The target was a nucleotidyltransferase domain-containing protein from the Terrabacteria group. Its site spanned one face of a helix, the neighbouring strands and several loops, and the binder was an 80-residue miniprotein.

Target sequence: MRHPSPEEARTGPAPDSPAQCAVRALQRTFGQRLWAVVLYGSRARGDSHDESDWDLLVLVEDLPAGTLSRHIEIKRALPPSCRALVSILAKTPAELDTGLPSFMLDVALDGIILYDPSGYAAERLESLRRVIHRAGLRRERTEAGDLWSWDRDRGPIWHLDLEHR

Starting binder: MSDEEKIKAVDEQLKIFPKEELDFFLFKALNKLQPNSILVVKFEGRILTVIVKDPEGKELQKRELKAPSILKPETFTMIV

Backbone model:
């Protein structure tokens, strides 16, 4: 699991894309509180259509604990030109350190890092890719969304970081 | 009640939803916000309804999420 090569970087979002508009606006608003921005979903996989959202995972320090409060603060940071075109899932770094939401498995496979000055997001996604590999997890794409399952039985005792339910 | 107080009241009722499901719902439900949009959040029965309107009151998007239990009936209208 490696950073994209120069050839792979050519498939990342254009400088005038809604994703890059969001990155610039988030940097202006949050400054050092902004730890990372990761593009995921169909735009990151390359199977999007013109009406597809730009799905962004955004890591910001000191976000409100209330879910609506958090979403509003993030959306307000965006200029009108890109606000309606992006779907932002905002988390704090501490939340990622203490939990492993299932959507992060999708981000680990598909994610394109747009902003990561400390390398935190790169290390986190690489760690998740190792877990996916060791666990034998596989993803099936359906019309309803992604389904994660065990590719095969790993036995009665779980030794992976995700082994307990 | 101020809009800030309404947002906090909404967040209190939202605590009954599983957090990952709620986050996914809200990032889709709010992606049509404009400056000074009208946000309507309605709790009735087991249905959370979120409506985003433009500043003139035109509905831009409406999404619903089923709650795991009966909600305290309330409707909040705020400018965001």

In the starting complex, the binder's first helix lay against target Gly66 to Ser69 and Ile72. Its second helix ran past target Thr67 and His71 and across the strand bearing Ser87 to Lys91. All structures and binding effects described here came from computation, not from measurement.

## Variant 1: p.Phe27Gln + p.Pro73Ser

Phe27, on the binder's second helix, rested on target Ser87, Ile88 and Leu89, while Pro73, in a binder loop, had no stable contact with the target. With both substitutions, predicted binding was stronger, and this variant became the working design.

Gln27 kept the packing and added hydrogen bonds to target Tyr40 and the backbone of Ser87, while Ser73 stayed out of contact. A polar side chain may suit this partly polar strand better than a phenyl ring, although the contributions of the two substitutions were not separated.

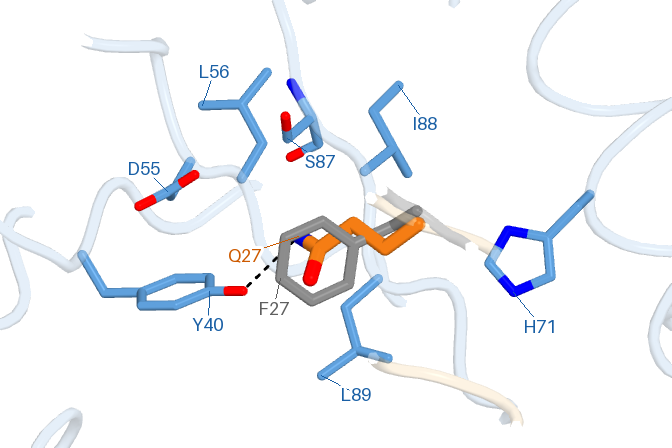
Binder p.Phe27Gln near target Tyr40, Ser87, Ile88 and Leu89, with the old side chain gray, the new one orange and target residues blue. Dashes in these pictures mark polar contacts in a single prediction; a bond that most other predictions lack is treated as absent in the text.

## Variant 2: p.Lys19Leu

Lys19, on the binder's second helix, held a positive charge close to target Arg70 and Lys91. Leucine left the modelled interaction about the same and was not kept.

Leu19 only grazed target Thr67. Binder Asp23 gained a hydrogen bond to target His71, while binder Gln27 and Asn31 lost some packing on the strand. Any relief from repulsion was apparently small or offset.

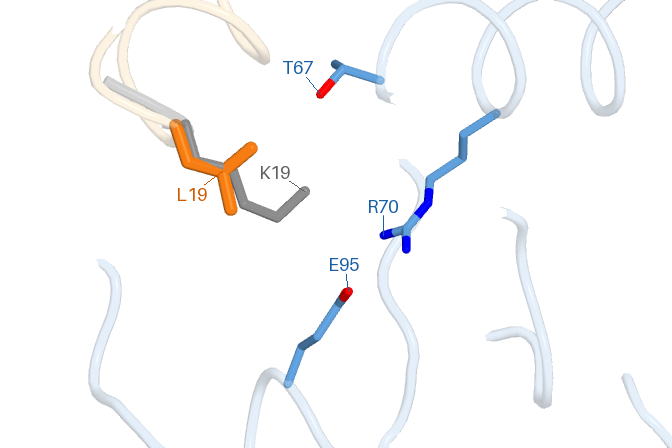
Binder p.Lys19Leu with target Thr67, Arg70 and Glu95.

## Variant 3: p.Asp11Glu + p.Leu33Ala

Asp11, on the binder's first helix, lay against target Gly66 and Leu68 and hydrogen-bonded to the backbone of Thr67, Leu68 and Ser69, as well as the Ser69 side chain. Binder loop residue Leu33 leaned on target Lys75. The variant was predicted to bind about as tightly as the working design, which stayed in place.

Glu11 kept all those contacts except the Thr67 bond, suggesting that a longer acid could do much the same job. Ala33 left target Lys75 and merely brushed Arg83 and Ala84.

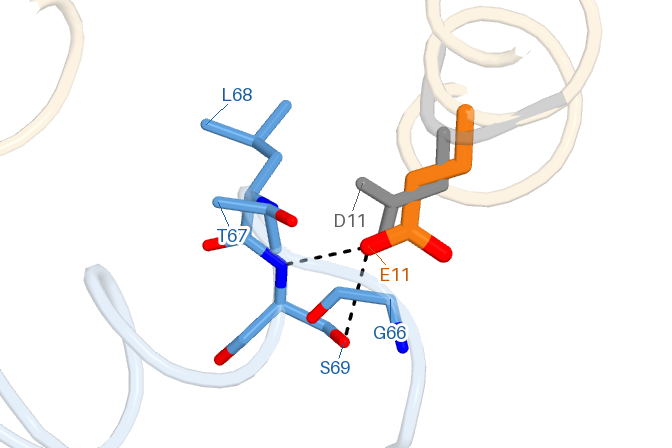
Binder p.Asp11Glu with target Gly66, Thr67, Leu68 and Ser69.

## Variant 4: p.Lys19Val

This substitution replaced the binder lysine near target Arg70 and Lys91 with a short, branched side chain. Predicted binding was essentially unchanged, and Lys19 was retained.

Val19 made marginal contact with target Lys91, and binder Asp23 again bonded to target His71. Together with the leucine result, this suggested that the like charges cost little, perhaps because a flexible lysine can turn toward water.

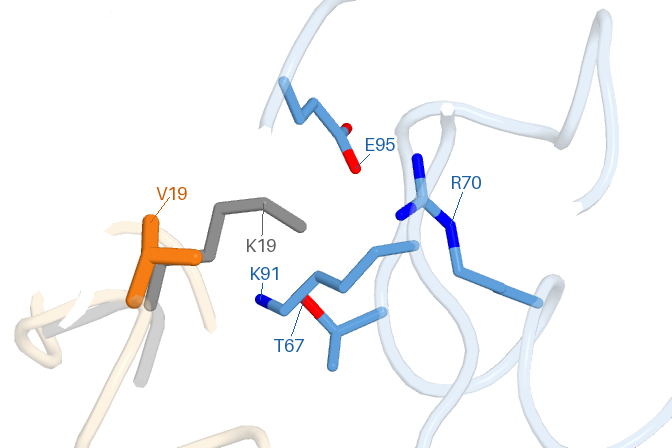
Binder p.Lys19Val with target Thr67, Arg70, Lys91 and Glu95.

## Variant 5: p.Leu14Phe

Leu14, on the binder's first helix, only just reached target Leu68. With phenylalanine, the design was about equally likely to bind, by the model, and the substitution was dropped.

The larger ring did settle against Leu68. Binder Ile7, Val10 and Leu39 already surrounded that residue, so more hydrophobic cover may have had little to add.

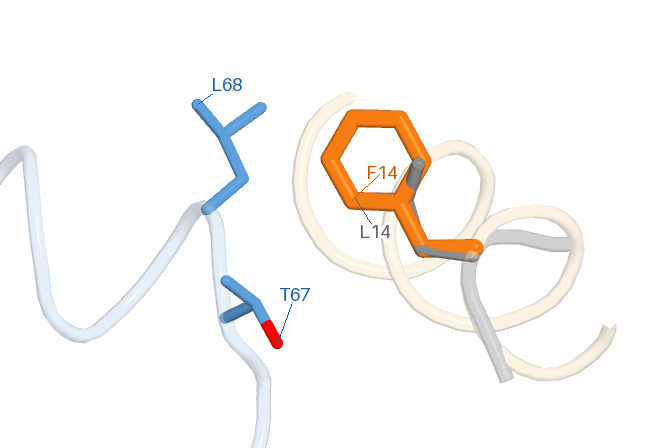
Binder p.Leu14Phe with target Thr67 and Leu68.

## Variant 6: p.Glu21Lys + p.Phe24Trp

On the binder's second helix, Glu21 had no lasting target contact and Phe24 skimmed target Leu89. The pair was computed to be neutral and was not carried forward.

Neither new side chain engaged the target, which probably explains the tolerance. Nearby, binder Gln27 exchanged its bonds to target Tyr40 and Ser87 for one to the Ile88 backbone, and binder Asp23 and Asn31 gained bonds to target His71 and Lys75, respectively.

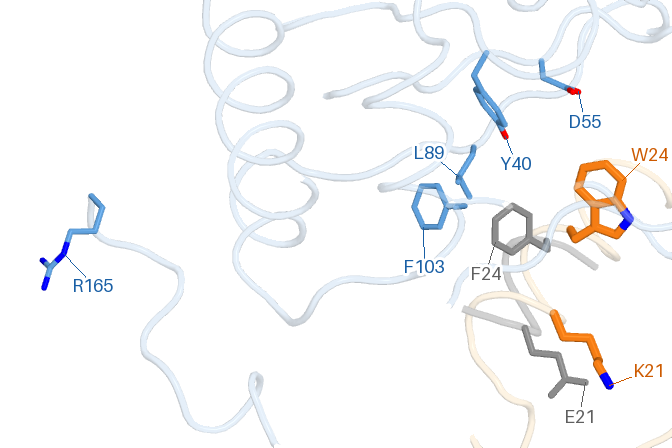
Binder p.Glu21Lys + p.Phe24Trp with target Tyr40, Asp55, Leu89, Phe103 and Arg165.

## Variant 7: p.Leu14His + p.Gln27Asn

Binder Leu14 lightly touched target Leu68, and binder Gln27 lay along the target strand, bonded to Tyr40 and the Ser87 backbone. The modelled interaction held steady, so the working design did not change.

His14 remained peripheral. The shorter Asn27 packed only on target Ser87 and hydrogen-bonded to it and to Lys75, while binder Asn31 switched from target Asp53 to Lys75. One set of polar contacts seemed able to stand in for another.

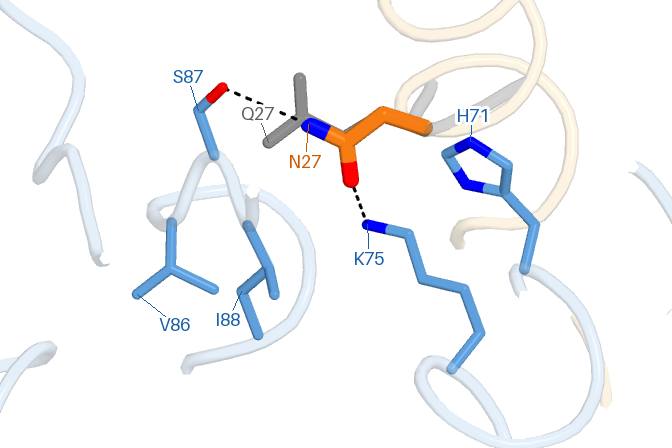
Binder p.Gln27Asn with target His71, Lys75, Ser87 and Ile88, the old binder superimposed on the new pose.

## Variant 8: p.Leu33Phe + p.Val80Gln

Binder Leu33 rested on target Lys75, and the binder's last residue, Val80, made glancing contact with target Ile72 and Arg76. Predicted binding hardly moved, and neither substitution was kept.

Phe33 preserved the Lys75 contact, and Gln80 packed against Ile72 and hydrogen-bonded to Arg76. Binder Asn31 lost its packing on target Ser87. Contacts at a chain end may yield little because they restrain an otherwise mobile residue.

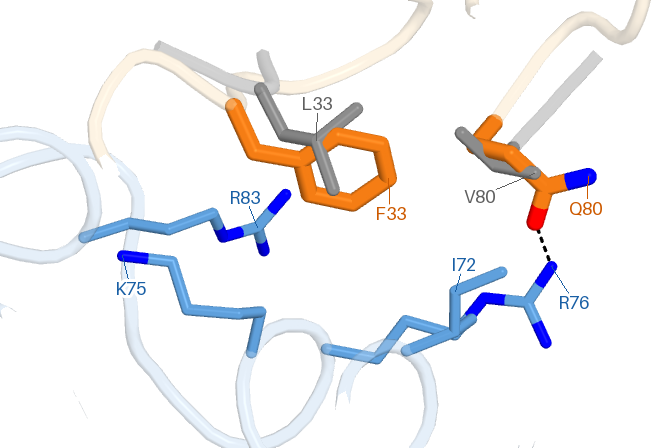
Binder p.Leu33Phe + p.Val80Gln with target Ile72, Lys75, Arg76 and Arg83.

## Variant 9: p.Asp11Lys

Binder Asp11, hydrogen-bonded to the backbone of target Thr67 to Ser69, was exchanged for a positive residue. The variant was predicted to bind far more weakly and was set aside.

Lys11 touched only target Gly66 and made none of the bonds. Binder Ile7 lost its packing too, while binder Leu26 and Leu30 came against target Leu68. Thr67 to Ser69 begin a target helix, where free backbone NH groups and a partial positive charge favor an acid. Aspartate probably capped this helix end, which lysine's amine could not do.

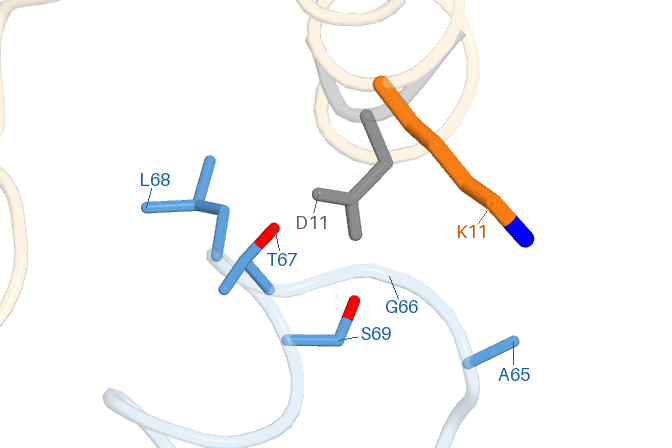
Binder p.Asp11Lys with target Ala65 to Ser69.

## Variant 10: p.Ile7His + p.Glu21Gln

Ile7, on the binder's first helix, sat against target Leu68, Ser69 and Ile72, whereas binder Glu21 had no regular partner on the target. By the model, the variant was no more or less likely to bind, and it was not adopted.

His7 replaced the packing with a hydrogen bond to target Ser69, and Gln21 stayed out of contact. Binder Asp11 lost its Ser69 bonds and Leu68 packing but still held the Thr67 and Leu68 backbone. A partial cap apparently sufficed, perhaps helped by new hydrogen bonds from binder Asp23 and Gln27.

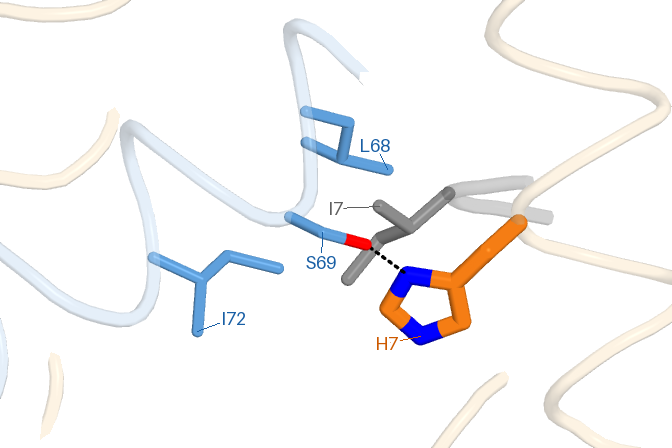
Binder p.Ile7His with target Leu68, Ser69 and Ile72.

## Variant 11: p.Gln27Ser

Binder Gln27 reached target Tyr40, bonded to the Ser87 backbone and covered Ser87 to Leu89. Shortening it to serine was computed to be about neutral, and glutamine stayed.

Ser27 gave up those contacts, bonding instead to the backbone of target Ile88 and, through its own backbone, to target Lys75. The similar results for glutamine, asparagine and serine suggested that hydrogen bonding to the strand mattered more than size or any particular partner.

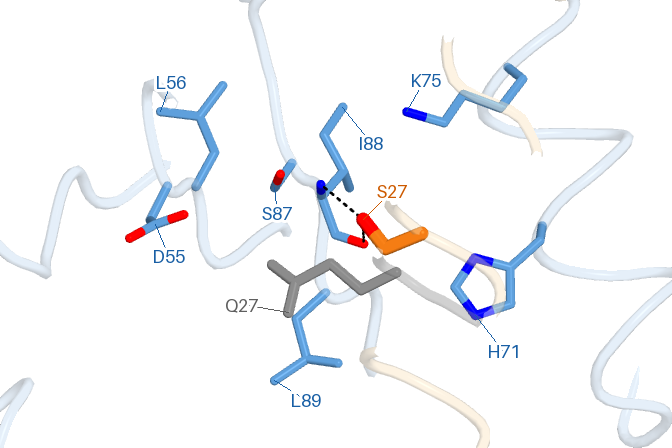
Binder p.Gln27Ser with target Lys75, Ser87, Ile88 and Leu89.

## Variant 12: p.Asp11Leu

Here binder Asp11, bonded to the first turn of the target helix, gave way to a nonpolar residue of similar shape. The modelled interaction got much weaker, and the working design kept its aspartate.

Leu11 still lay against target Gly66 and Leu68 but formed no hydrogen bonds, and binder Ile7 again lost its contacts. Since leucine is uncharged, the missing cap was a likelier common cause of this drop and that of variant 9 than lysine's positive charge.

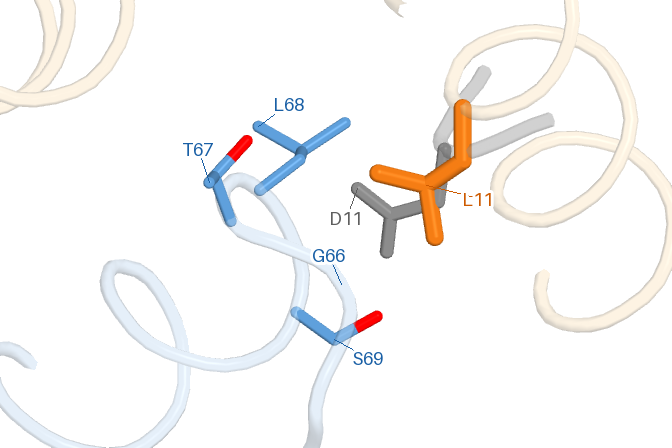
Binder p.Asp11Leu with target Gly66, Thr67, Leu68 and Ser69.

## Variant 13: p.Ile7Thr

Binder Ile7, in contact with target Leu68, Ser69 and Ile72, was replaced by a smaller, more polar branched residue. Predicted binding stayed level, and the substitution was not retained.

Thr7 held on to Leu68 and Ser69 but no longer reached Ile72, and contacts around binder Gln27 and Asn31 rearranged. A large hydrophobic side chain did not appear necessary at this position.

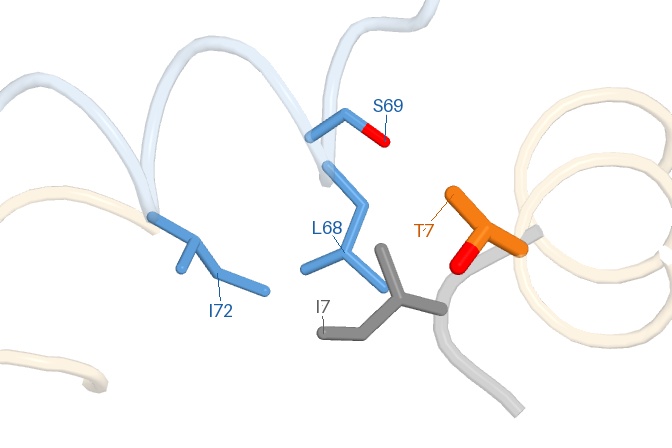
Binder p.Ile7Thr with target Leu68, Ser69 and Ile72.

## Variant 14: p.Asn31Ala

Asn31, on the binder's second helix, hydrogen-bonded to target Asp53 and lay against Ser87. The substitution was computed to be favorable and was carried into the working design.

Ala31 lost both contacts, and its backbone formed a hydrogen bond to target Lys75. The contacts alone did not explain the gain. Alanine favors helices more than asparagine does and has no side-chain amide to strip of water, and either property may have helped.

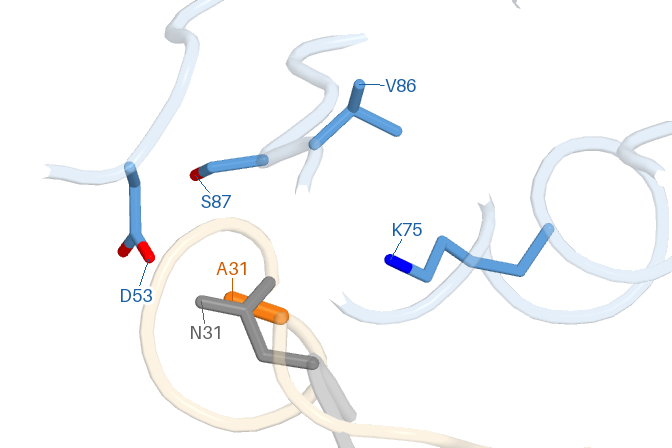
Binder p.Asn31Ala with target Asp53, Lys75, Val86 and Ser87.

## Variant 15: p.Ile7Glu + p.Pro35Glu

Binder Ile7 covered target Leu68, Ser69 and Ile72, and binder loop residue Pro35 sat against target Pro80 and Arg83. The variant was predicted to bind about as tightly as the Ala31 working design and did not replace it.

Glu7 kept the Ile72 contact and formed a salt bridge with target Arg76, while Glu35 touched only Pro80. Binder Leu39 came away from target Leu68. The new charge pair may simply have balanced the lost packing.

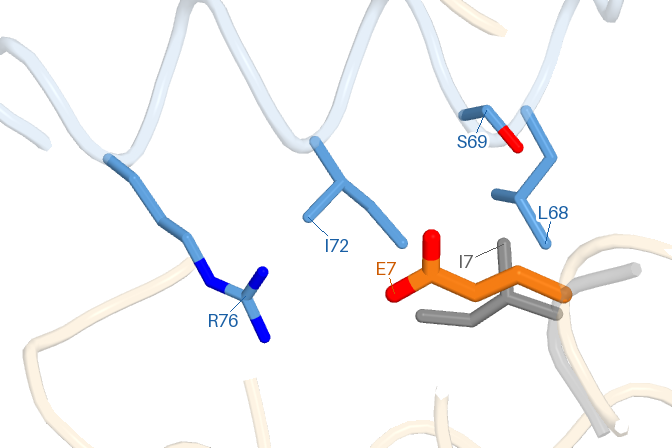
Binder p.Ile7Glu with target Leu68, Ser69, Ile72 and Arg76.

## The final design and the target's preferences

The best design was variant 14, carrying p.Phe27Gln + p.Asn31Ala + p.Pro73Ser. Its predicted binding was far stronger than that of the starting binder, and its interface was modelled with confidence.

Final binder: MSDEEKIKAVDEQLKIFPKEELDFFLQKALAKLQPNSILVVKFEGRILTVIVKDPEGKELQKRELKAPSILKSETFTMIV

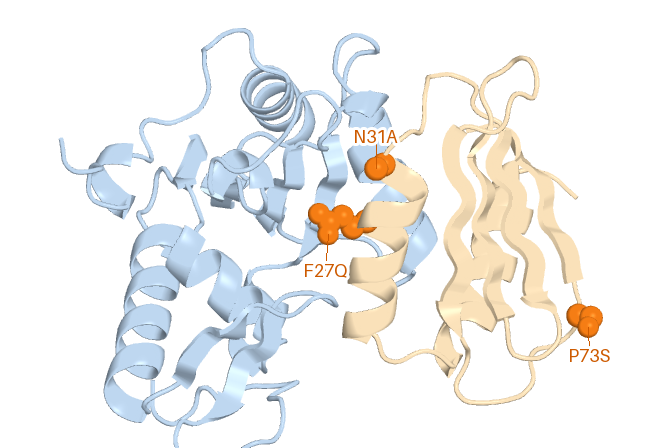
The whole final complex, with the target pale blue, the binder pale orange and the side chains that differ from the start as orange spheres.

Above all, the predictions favored an acid at binder position 11, either aspartate or glutamate, facing the start of the target helix at Thr67 to Ser69. On the binder's second helix they favored alanine at 31 and accepted glutamine, asparagine or serine at 27, although the gain over phenylalanine was seen only alongside p.Pro73Ser.

Nonpolar side chains supplied much of the remaining modelled interface. Binder Ile7, Val10 and Leu39 surrounded target Leu68, and binder Leu22, Leu26 and Leu30 lined target Thr67 and His71. Salt bridges joined binder Glu20 and Asp23 to target Lys91, and binder Lys28 to target Asp55. Of these binder positions only 7 was varied, and it tolerated polar residues.

Substitutions tried at binder positions 14, 19, 21, 24, 33, 35 and 80 brought no predicted gain, even when they added bulk or contacts or removed a like charge. What the predictions most clearly disfavored was a positive or nonpolar residue at binder position 11, which left the target's helix end without its hydrogen-bond acceptor.